# Side-chain mutations in a minibinder against a bacterial endonuclease

The target is a bacterial endonuclease, or possibly one domain of it: MSYKVYILKSPSFNRYYIGHSADVIKRLFEHNSRKVKSTKAFVPWEIVYTEFFESKSEAFEREMQIKRYKSGEAFKKLISSARRDG

The starting minibinder is: SKFQELLDLLRKLKRAVGKGVSPRAKKAVREAVAEVRRFARQHPDVLRRRGITAEDMLGYLGMIQRQAVEVGNLRAAASIIDLTIEYLEQ

Modelled complex:
Amino acid sequence: MSYKVYILKSPSFNRYYIGHSADVIKRLFEHNSRKVKSTKAFVPWEIVYTEFFESKSEAFEREMQIKRYKSGEAFKKLISSARRDG
Amino acid sequence: SKFQELLDLLRKLKRAVGKGVSPRAKKAVREAVAEVRRFARQHPDVLRRRGITAEDMLGYLGMIQRQAVEVGNLRAAASIIDLTIEYLEQ
């Protein structure tokens, strides 16, 4: 079973959410159905980044690393032009 | 089968996303999205047997199209497609 780190953006509120899950599609649905207290005020959310891992612990470590970027340059580089290059 | 048709349409959409950000590539994405959208409306039972509604699929398609066509984030668009296929095949 693979685990994913994902980043959501709320374009209307210019907010970001970082999490990990084995089932990102299900988690995205839960966020956009207002089922998650921390994100329901800022729906709708869209996926802007994903990253796959073999284990939950690796995904969790990566999530924590990305959260430590805060809104700085490392975060901006993570989700910007490299994503558009495909 | 109808399920295989759905997967084939999603794979066609992923190929269109992979063509880049040119006007021709964006047109291909819009057309491929429209094909999946029509399928979802015509065959909601196929989706429901896999645990999602037609409305869920329409939402995912909107997100894919926005990322590929409006934002230019082709990696995110392709990732959403891959995640959707993975969910449907489990």
């Amino acid at each position: 079973m693979s685990y994913k780190v994902y980043i959501l953006k709320s374009p209307s509120f210019n907010r970001y959410y970082i999490g990990h899950s084995a089932d990102v599609i299900k988690r995205l649905f839960e966020h956009n159905s207002r089922k998650v207290k921390s994100t329901k005020a800022f729906v709708p959310w869209e996926i802007v980044y994903t990253e796959f891992f073999e284990s939950k612990s690796e995904a969790f470590e990566r999530e924590m690393q990305i959260k430590r970027y805060k809104s700085g340059e490392a975060f901006k580089k993570l989700i910007s032009s490299a994503r558009r290059d495909g | 089968s109808k399920f295989q048709e759905l997967l084939d349409l999603l794979r066609k959409l992923k190929r269109a996303v992979g063509k880049g950000v040119s006007p021709r590539a964006k047109k291909a994405v819009r057309e491929a999205v429209a094909e999946v959208r029509r399928f979802a409306r015509q065959h909601p039972d196929v989706l429901r047997r896999r645990g999602i509604t037609a409305e869920d699929m329409l939402g995912y398609l909107g997100m894919i199209q926005r990322q590929a066509v409006e934002v230019g984030n082709l990696r995110a668009a392709a990732s959403i497609i891959d995640l959707t296929i993975e969910y449907l095949e489990q």

All structures and all gains or losses in binding described here are computed predictions, untested by measurement.

## 1. What does Ile80→Phe do to the starting design?

Predicted affinity falls sharply. Ile80, in helix 5 of the binder, rests against the target's Ile47, and with phenylalanine there the model cannot place the binder with confidence. Both side chains are hydrophobic, so the likely problem is shape: a broad, rigid ring may not fit where isoleucine does. The starting design remains the current lead.

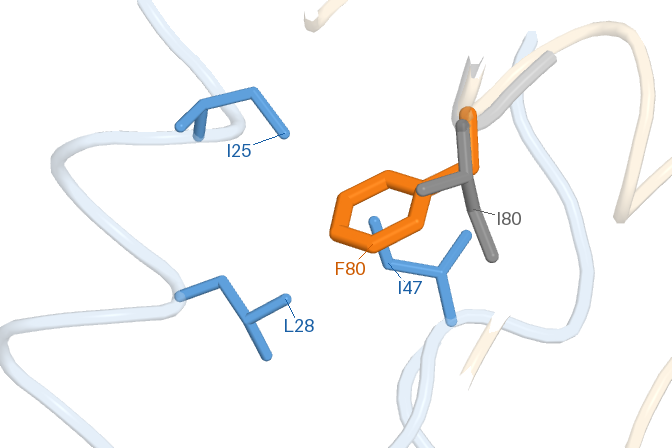
Ile80→Phe laid onto the earlier pose, with the old side chain in gray, the new one in orange and target residues Ile25, Leu28 and Ile47 in blue. In every panel, a dashed line is a polar contact in that particular model; the discussion ignores those that don't recur across predictions.

## 2. How does Tyr87→Met fare?

It ranks far worse and is dropped. Tyr87, further along helix 5, lies against the target's Asp23, whereas the methionine variant has no reliable binding arrangement. The flat tyrosine ring probably offers a packing surface that a thin, flexible chain cannot reproduce.

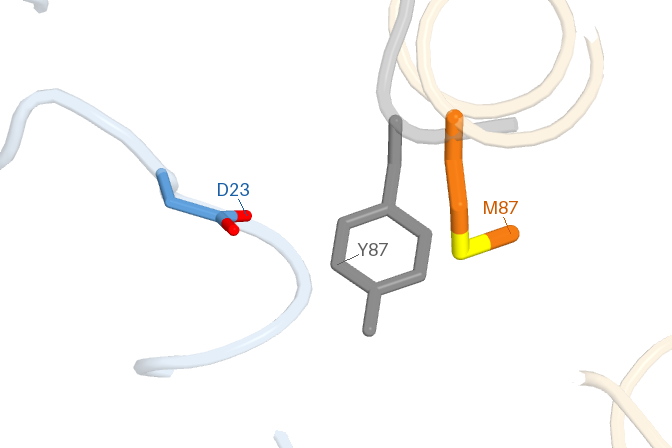
Tyr87→Met on the binder, shown with the target's Asp23.

## 3. What follows from Asp56→Gln?

This mutation is predicted to boost binding. Position 56, in the binder's helix 4, touches the target's Phe29 both before and after, so the contacts alone do not explain the gain. Glutamine is one methylene group longer and may lie along the aromatic ring more comfortably, with its polar end held clear. Gln56 becomes part of the current lead.

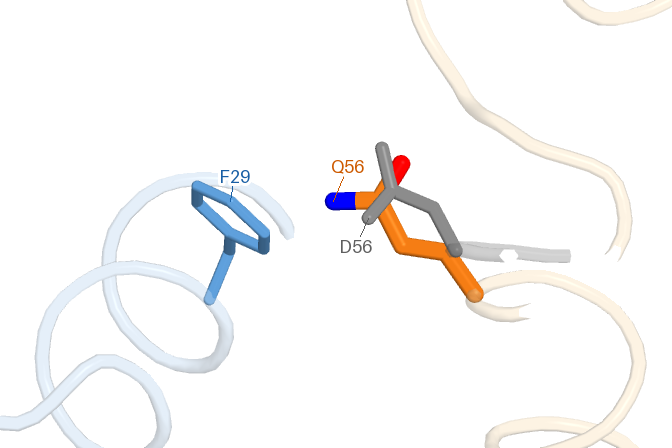
Asp56→Gln beside the target's Phe29.

## 4. How does the design respond to Met63→Lys?

It becomes far less likely to bind, by the model. Met63 in helix 4 sits against the target's Leu28 and Glu46, and the lysine variant yields no convincing complex. Although lysine could in principle pair with Glu46, it would also bring a charge up against the nonpolar Leu28. The cost of burying that charge is a plausible cause, and Met63 stays.

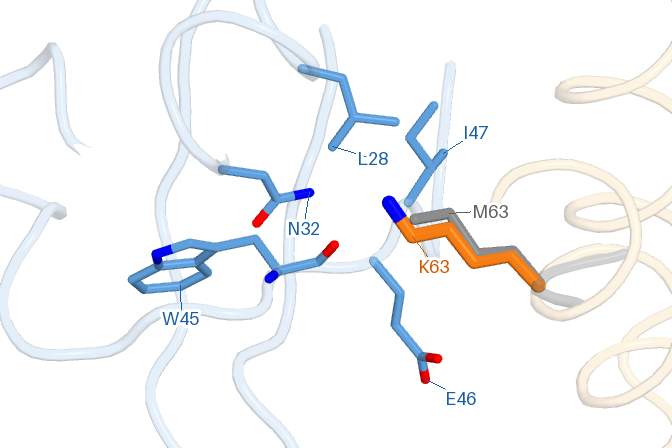
Met63→Lys laid onto the earlier pose, among target residues Leu28, Asn32, Trp45, Glu46 and Ile47.

## 5. What is the effect of Ser79→Asp?

Predicted affinity rises. Ser79 in helix 5 touches the target's Thr50 and forms a hydrogen bond with it. Aspartate keeps a hydrogen bond to Thr50, and the binder's Arg75 gains one to the backbone of the same residue. A carboxylate is a strong acceptor, and it may also help orient Arg75, one helical turn away. Asp79 is carried forward alongside Gln56.

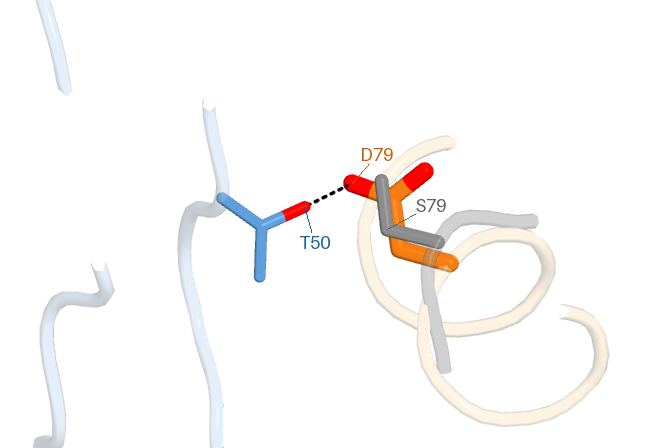
Ser79→Asp with the target's Thr50.

## 6. Where does Gly72→Phe rank?

It ranks far worse than the current lead. Gly72 lies in the loop between helices 4 and 5 and has no lasting contact with the target, while phenylalanine only grazes the target's Arg83. So faint a contact does not account for the loss. The loop may depend on backbone angles that glycine adopts more easily than other residues. Glycine is retained.

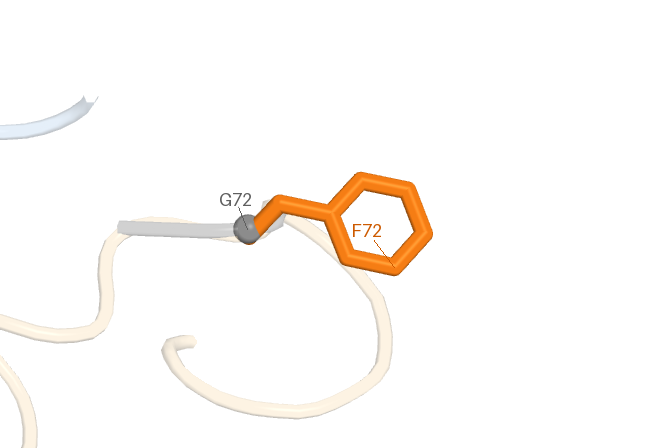
Gly72→Phe on the binder, with no target residue near enough to be drawn.

## 7. What happens with Tyr87→Ala?

The mutation is predicted to diminish binding and is not kept. In the current lead, Tyr87 covers the target's Asp23 and Ile25. Alanine holds neither contact, and the binder's Tyr60 also loses touch with the target's Leu28. Together with the methionine result in step 2, this suggests that the large ring helps seat this end of helix 5.

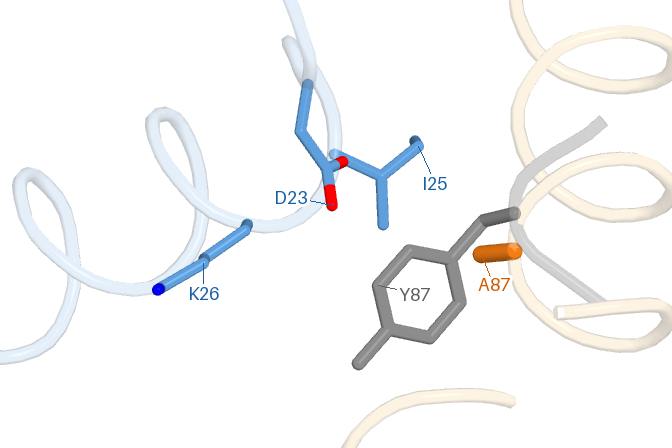
Tyr87→Ala with target residues Asp23, Ile25 and Lys26.

## 8. What comes of Leu83→Asp?

It is predicted to be severely damaging. Leu83 in helix 5 nestles among the target's Lys4, Val24, Ile25 and Phe52, a largely nonpolar patch. With aspartate the binder docks differently: Asp83 forms a hydrogen bond with the target's Tyr17 and a salt bridge with Lys67, while lying close to the like charge of Glu63.

These polar contacts belong to another pose, so they add nothing to the original interface. Most likely the leucine site cannot accommodate a short, charged side chain. Leu83 stays.

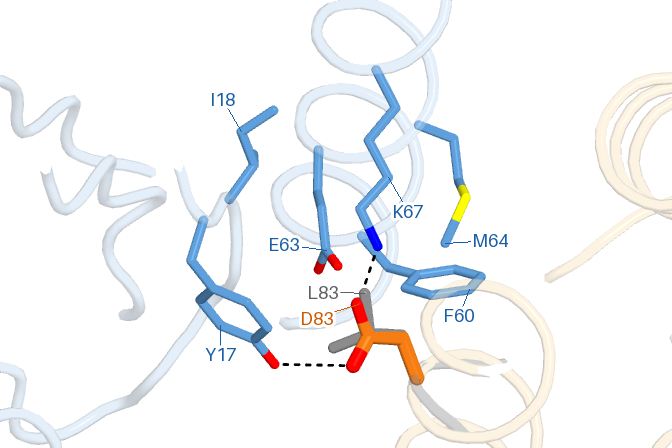
Leu83→Asp with the old binder laid onto the new pose, near target residues Tyr17, Ile18, Phe60, Glu63, Met64 and Lys67.

## 9. How does Ala76→Leu compare with the current lead?

It ranks better. Ala76, early in helix 5, reaches only the target's Val48, whereas leucine spreads across Ile47, Val48, Tyr49 and Thr50 of that strand. The binder's Asp79 also comes to rest against the target's Phe52.

In exchange, the binder's Gln67 loses its hydrogen bond to the target's Glu46, and its Asn73 loses one to the backbone of Val48. The broader packing appears to outweigh these losses, perhaps because leucine fills space that alanine leaves empty. The current lead now carries Gln56, Leu76 and Asp79.

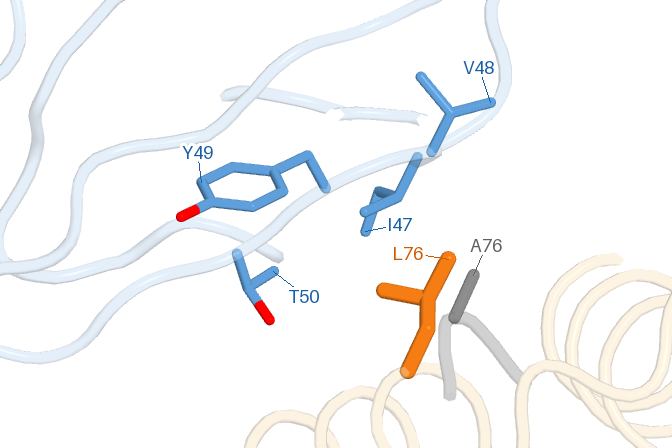
Ala76→Leu with target residues Ile47, Val48, Tyr49 and Thr50.

## 10. What does Gly72→Glu do?

Predicted affinity falls, so the current lead stands. Gly72 now brushes the target's Arg83, but glutamate finds no steady partner despite that nearby positive charge. A new hydrogen bond elsewhere, from the binder's Gln90 to the target's Asp23, does not rescue the variant. As in step 6, the cost may lie in the shape of the loop.

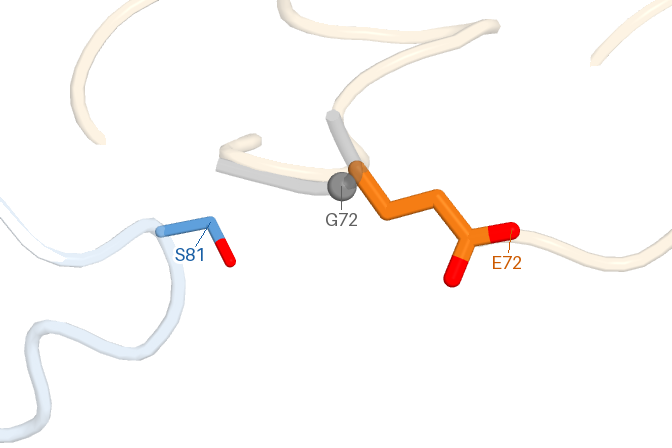
Gly72→Glu near the target's Ser81.

## 11. How does Gln67→Tyr turn out?

The variant is less likely to bind, by the model, and is set aside. Gln67 in helix 4 only skims the target's Ile47 at this stage, and tyrosine makes a hydrogen bond to that residue's backbone. The contacts therefore leave the decline unexplained. Fitting in the ring, or stripping water from the bonding groups, may cost more than the bond returns.

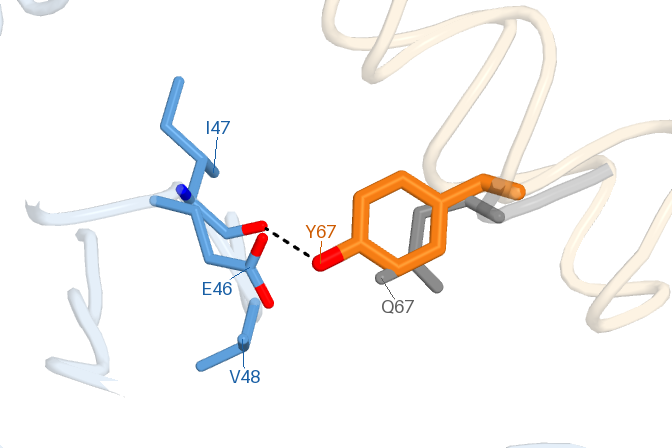
Gln67→Tyr with target residues Glu46, Ile47 and Val48.

## 12. What is the result of Gly72→Tyr?

It ranks worse. Tyrosine makes only the glancing contact with the target's Arg83 that glycine already has. Nonpolar, acidic and polar aromatic replacements have now all lost ground here, which points to a need for glycine's small size or backbone freedom. Gly72 stays.

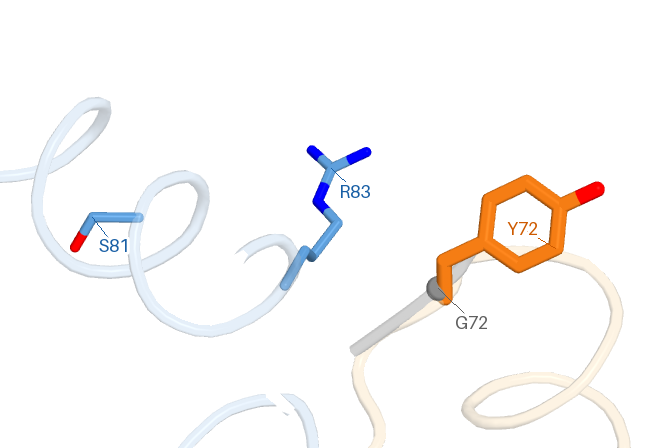
Gly72→Tyr near the target's Ser81 and Arg83.

## 13. How does the design respond to Arg66→Ala?

Predicted affinity falls steeply. Arg66 in helix 4 forms a salt bridge with the target's Glu46, and once it is cut back to alanine the model finds no dependable placement for the binder. The charge pair probably helps hold helix 4 in register with the target's strand. Arginine is kept.

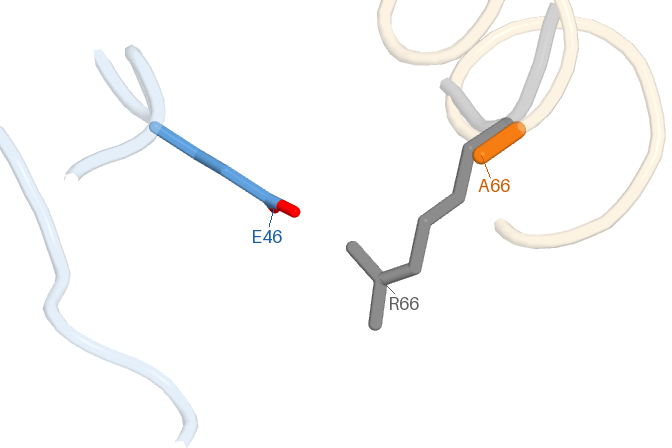
Arg66→Ala laid onto the earlier pose, with the target's Glu46.

## 14. What follows from Gln56→Glu?

The mutation is predicted to be tolerated, ranking about level with the current lead, which keeps Gln56. Glutamate leans on the target's Phe29 as glutamine does, and the binder's Gln90 picks up a hydrogen bond to the target's Asp23. Because glutamate has aspartate's charge and glutamine's length, the gain in step 3 probably owes more to reach than to the removal of a charge.

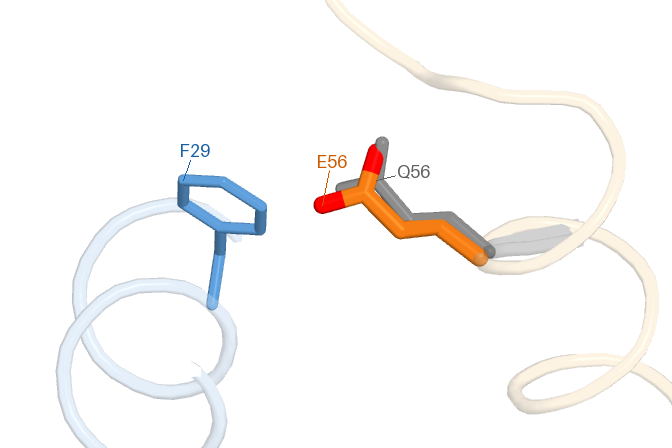
Gln56→Glu beside the target's Phe29.

## 15. What happens with Arg75→Ser?

It is predicted to be damaging. Arg75 in helix 5 donates a hydrogen bond to the backbone of the target's Thr50, while serine has no stable contact, presumably because it is too short. The bond from the binder's Gln90 to the target's Asp23 appears again without making up the difference. Arg75 is retained.

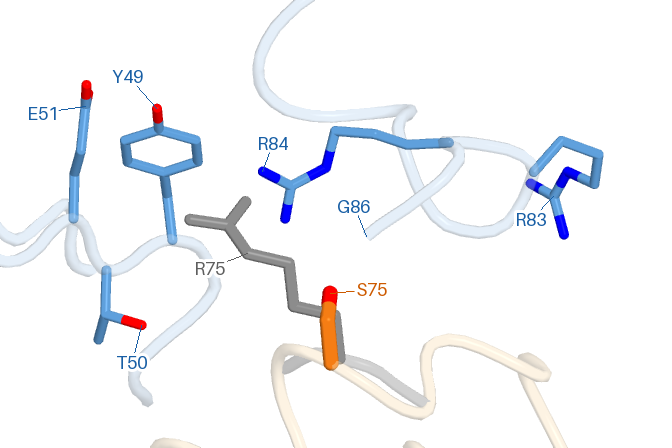
Arg75→Ser with target residues Tyr49, Thr50, Glu51, Arg83, Arg84 and Gly86.

## 16. How does Tyr60→Leu fare?

It is predicted to be advantageous. Tyr60 in helix 4 lies against the target's Ile25 and Leu28, whereas leucine contacts Ile25 and Phe29. The binder's Ile52 and Tyr87 also close in on Phe29, and its Gln90 forms a hydrogen bond with the target's Asp23.

The smaller side chain seems to let its neighbours gather around the Phe29 ring. That is a likelier explanation than the Gln90 bond, which also occurs in variants that rank level or worse. Leu60 joins the current lead.

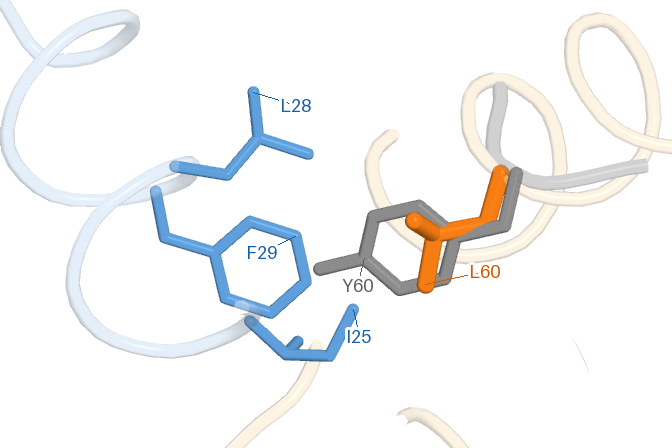
Tyr60→Leu with target residues Ile25, Leu28 and Phe29.

## 17. What is the effect of Gly51→Ser?

Predicted affinity is essentially unchanged, and the mutation is not adopted. In the loop before helix 4, glycine and serine alike make only fleeting contact with the target's Phe29. This loop appears to have room for a small side chain but no particular use for one.

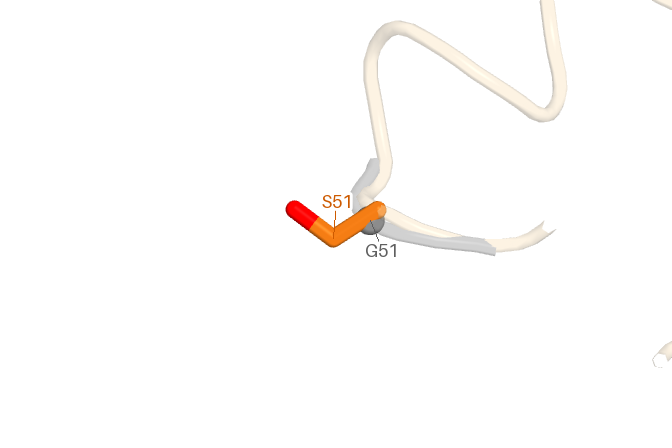
Gly51→Ser on the binder, with no target residue close enough to be drawn.

## 18. Where does Pro23→Glu rank?

It ranks about the same as the current lead, so proline stays. The binder's position 23 is in helix 2, and neither residue there engages the target steadily. Lying outside the interface probably explains why so large a chemical change matters so little.

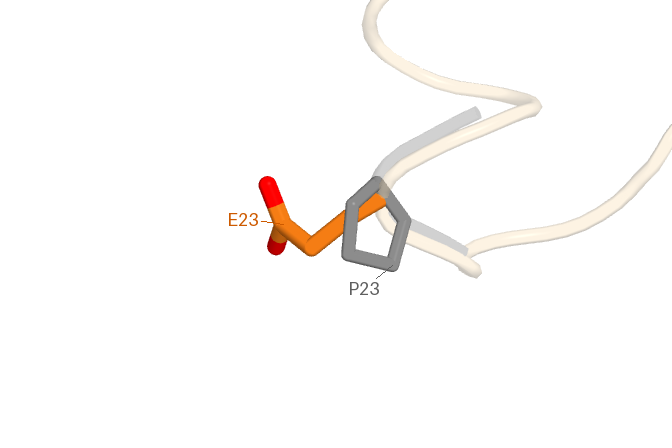
Pro23→Glu on the binder, with no target residue within drawing distance.

## The resulting design

The best design overall is the one from step 16, carrying Asp56→Gln/Tyr60→Leu/Ala76→Leu/Ser79→Asp. It ranks far better than the start, and its interface is predicted with confidence.

Its sequence is: SKFQELLDLLRKLKRAVGKGVSPRAKKAVREAVAEVRRFARQHPDVLRRRGITAEQMLGLLGMIQRQAVEVGNLRLAADIIDLTIEYLEQ

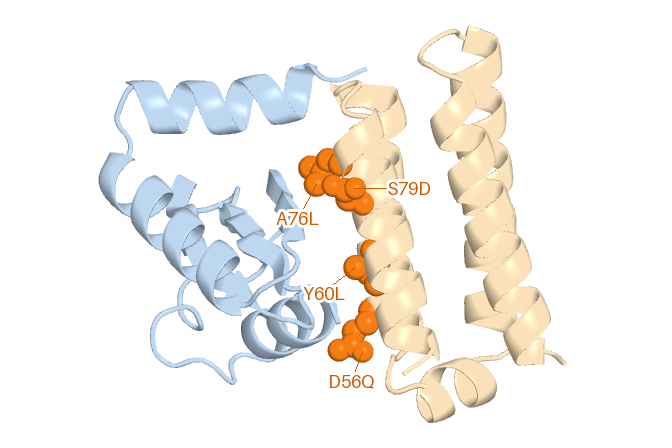
The whole final complex, with the target in pale blue, the binder in pale orange and the side chains that differ from the start as orange spheres.

## What this target wants from a binder

The predictions favor a hydrophobic face built from binder helices 4 and 5. Leu76 and Ile80 cover the target's strand around Ile47, Met63 spans Leu28, Glu46 and Ile47, and Leu83 fills the patch formed by Lys4, Val24, Ile25 and Phe52. On the target's helix, Phe29 is surrounded by the binder's Ile52, Gln56, Leu60 and Tyr87. Here the model prefers the length of glutamine or glutamate at 56, leucine over tyrosine at 60, and the tyrosine ring at 87.

Around this core, the favored design places polar side chains within reach of a partner. The binder's Arg66 pairs with the target's Glu46, and Asp79 forms a hydrogen bond with Thr50. Arg75, preferred over the shorter serine, ends up in a salt bridge with the target's Asp85. The binder's Glu86, Asn73 and Gln90 also bond to the target's Lys4, Ala82 backbone and Asp23 respectively, though no step tests them directly.

The predictions argue against lysine at 63 or aspartate at 83, a bulky ring at 67 or 80, trimming Arg66, Arg75 or Tyr87, and replacing Gly72. They tend to reward well-fitted nonpolar packing, while an added hydrogen bond alone is no assurance of a better rank.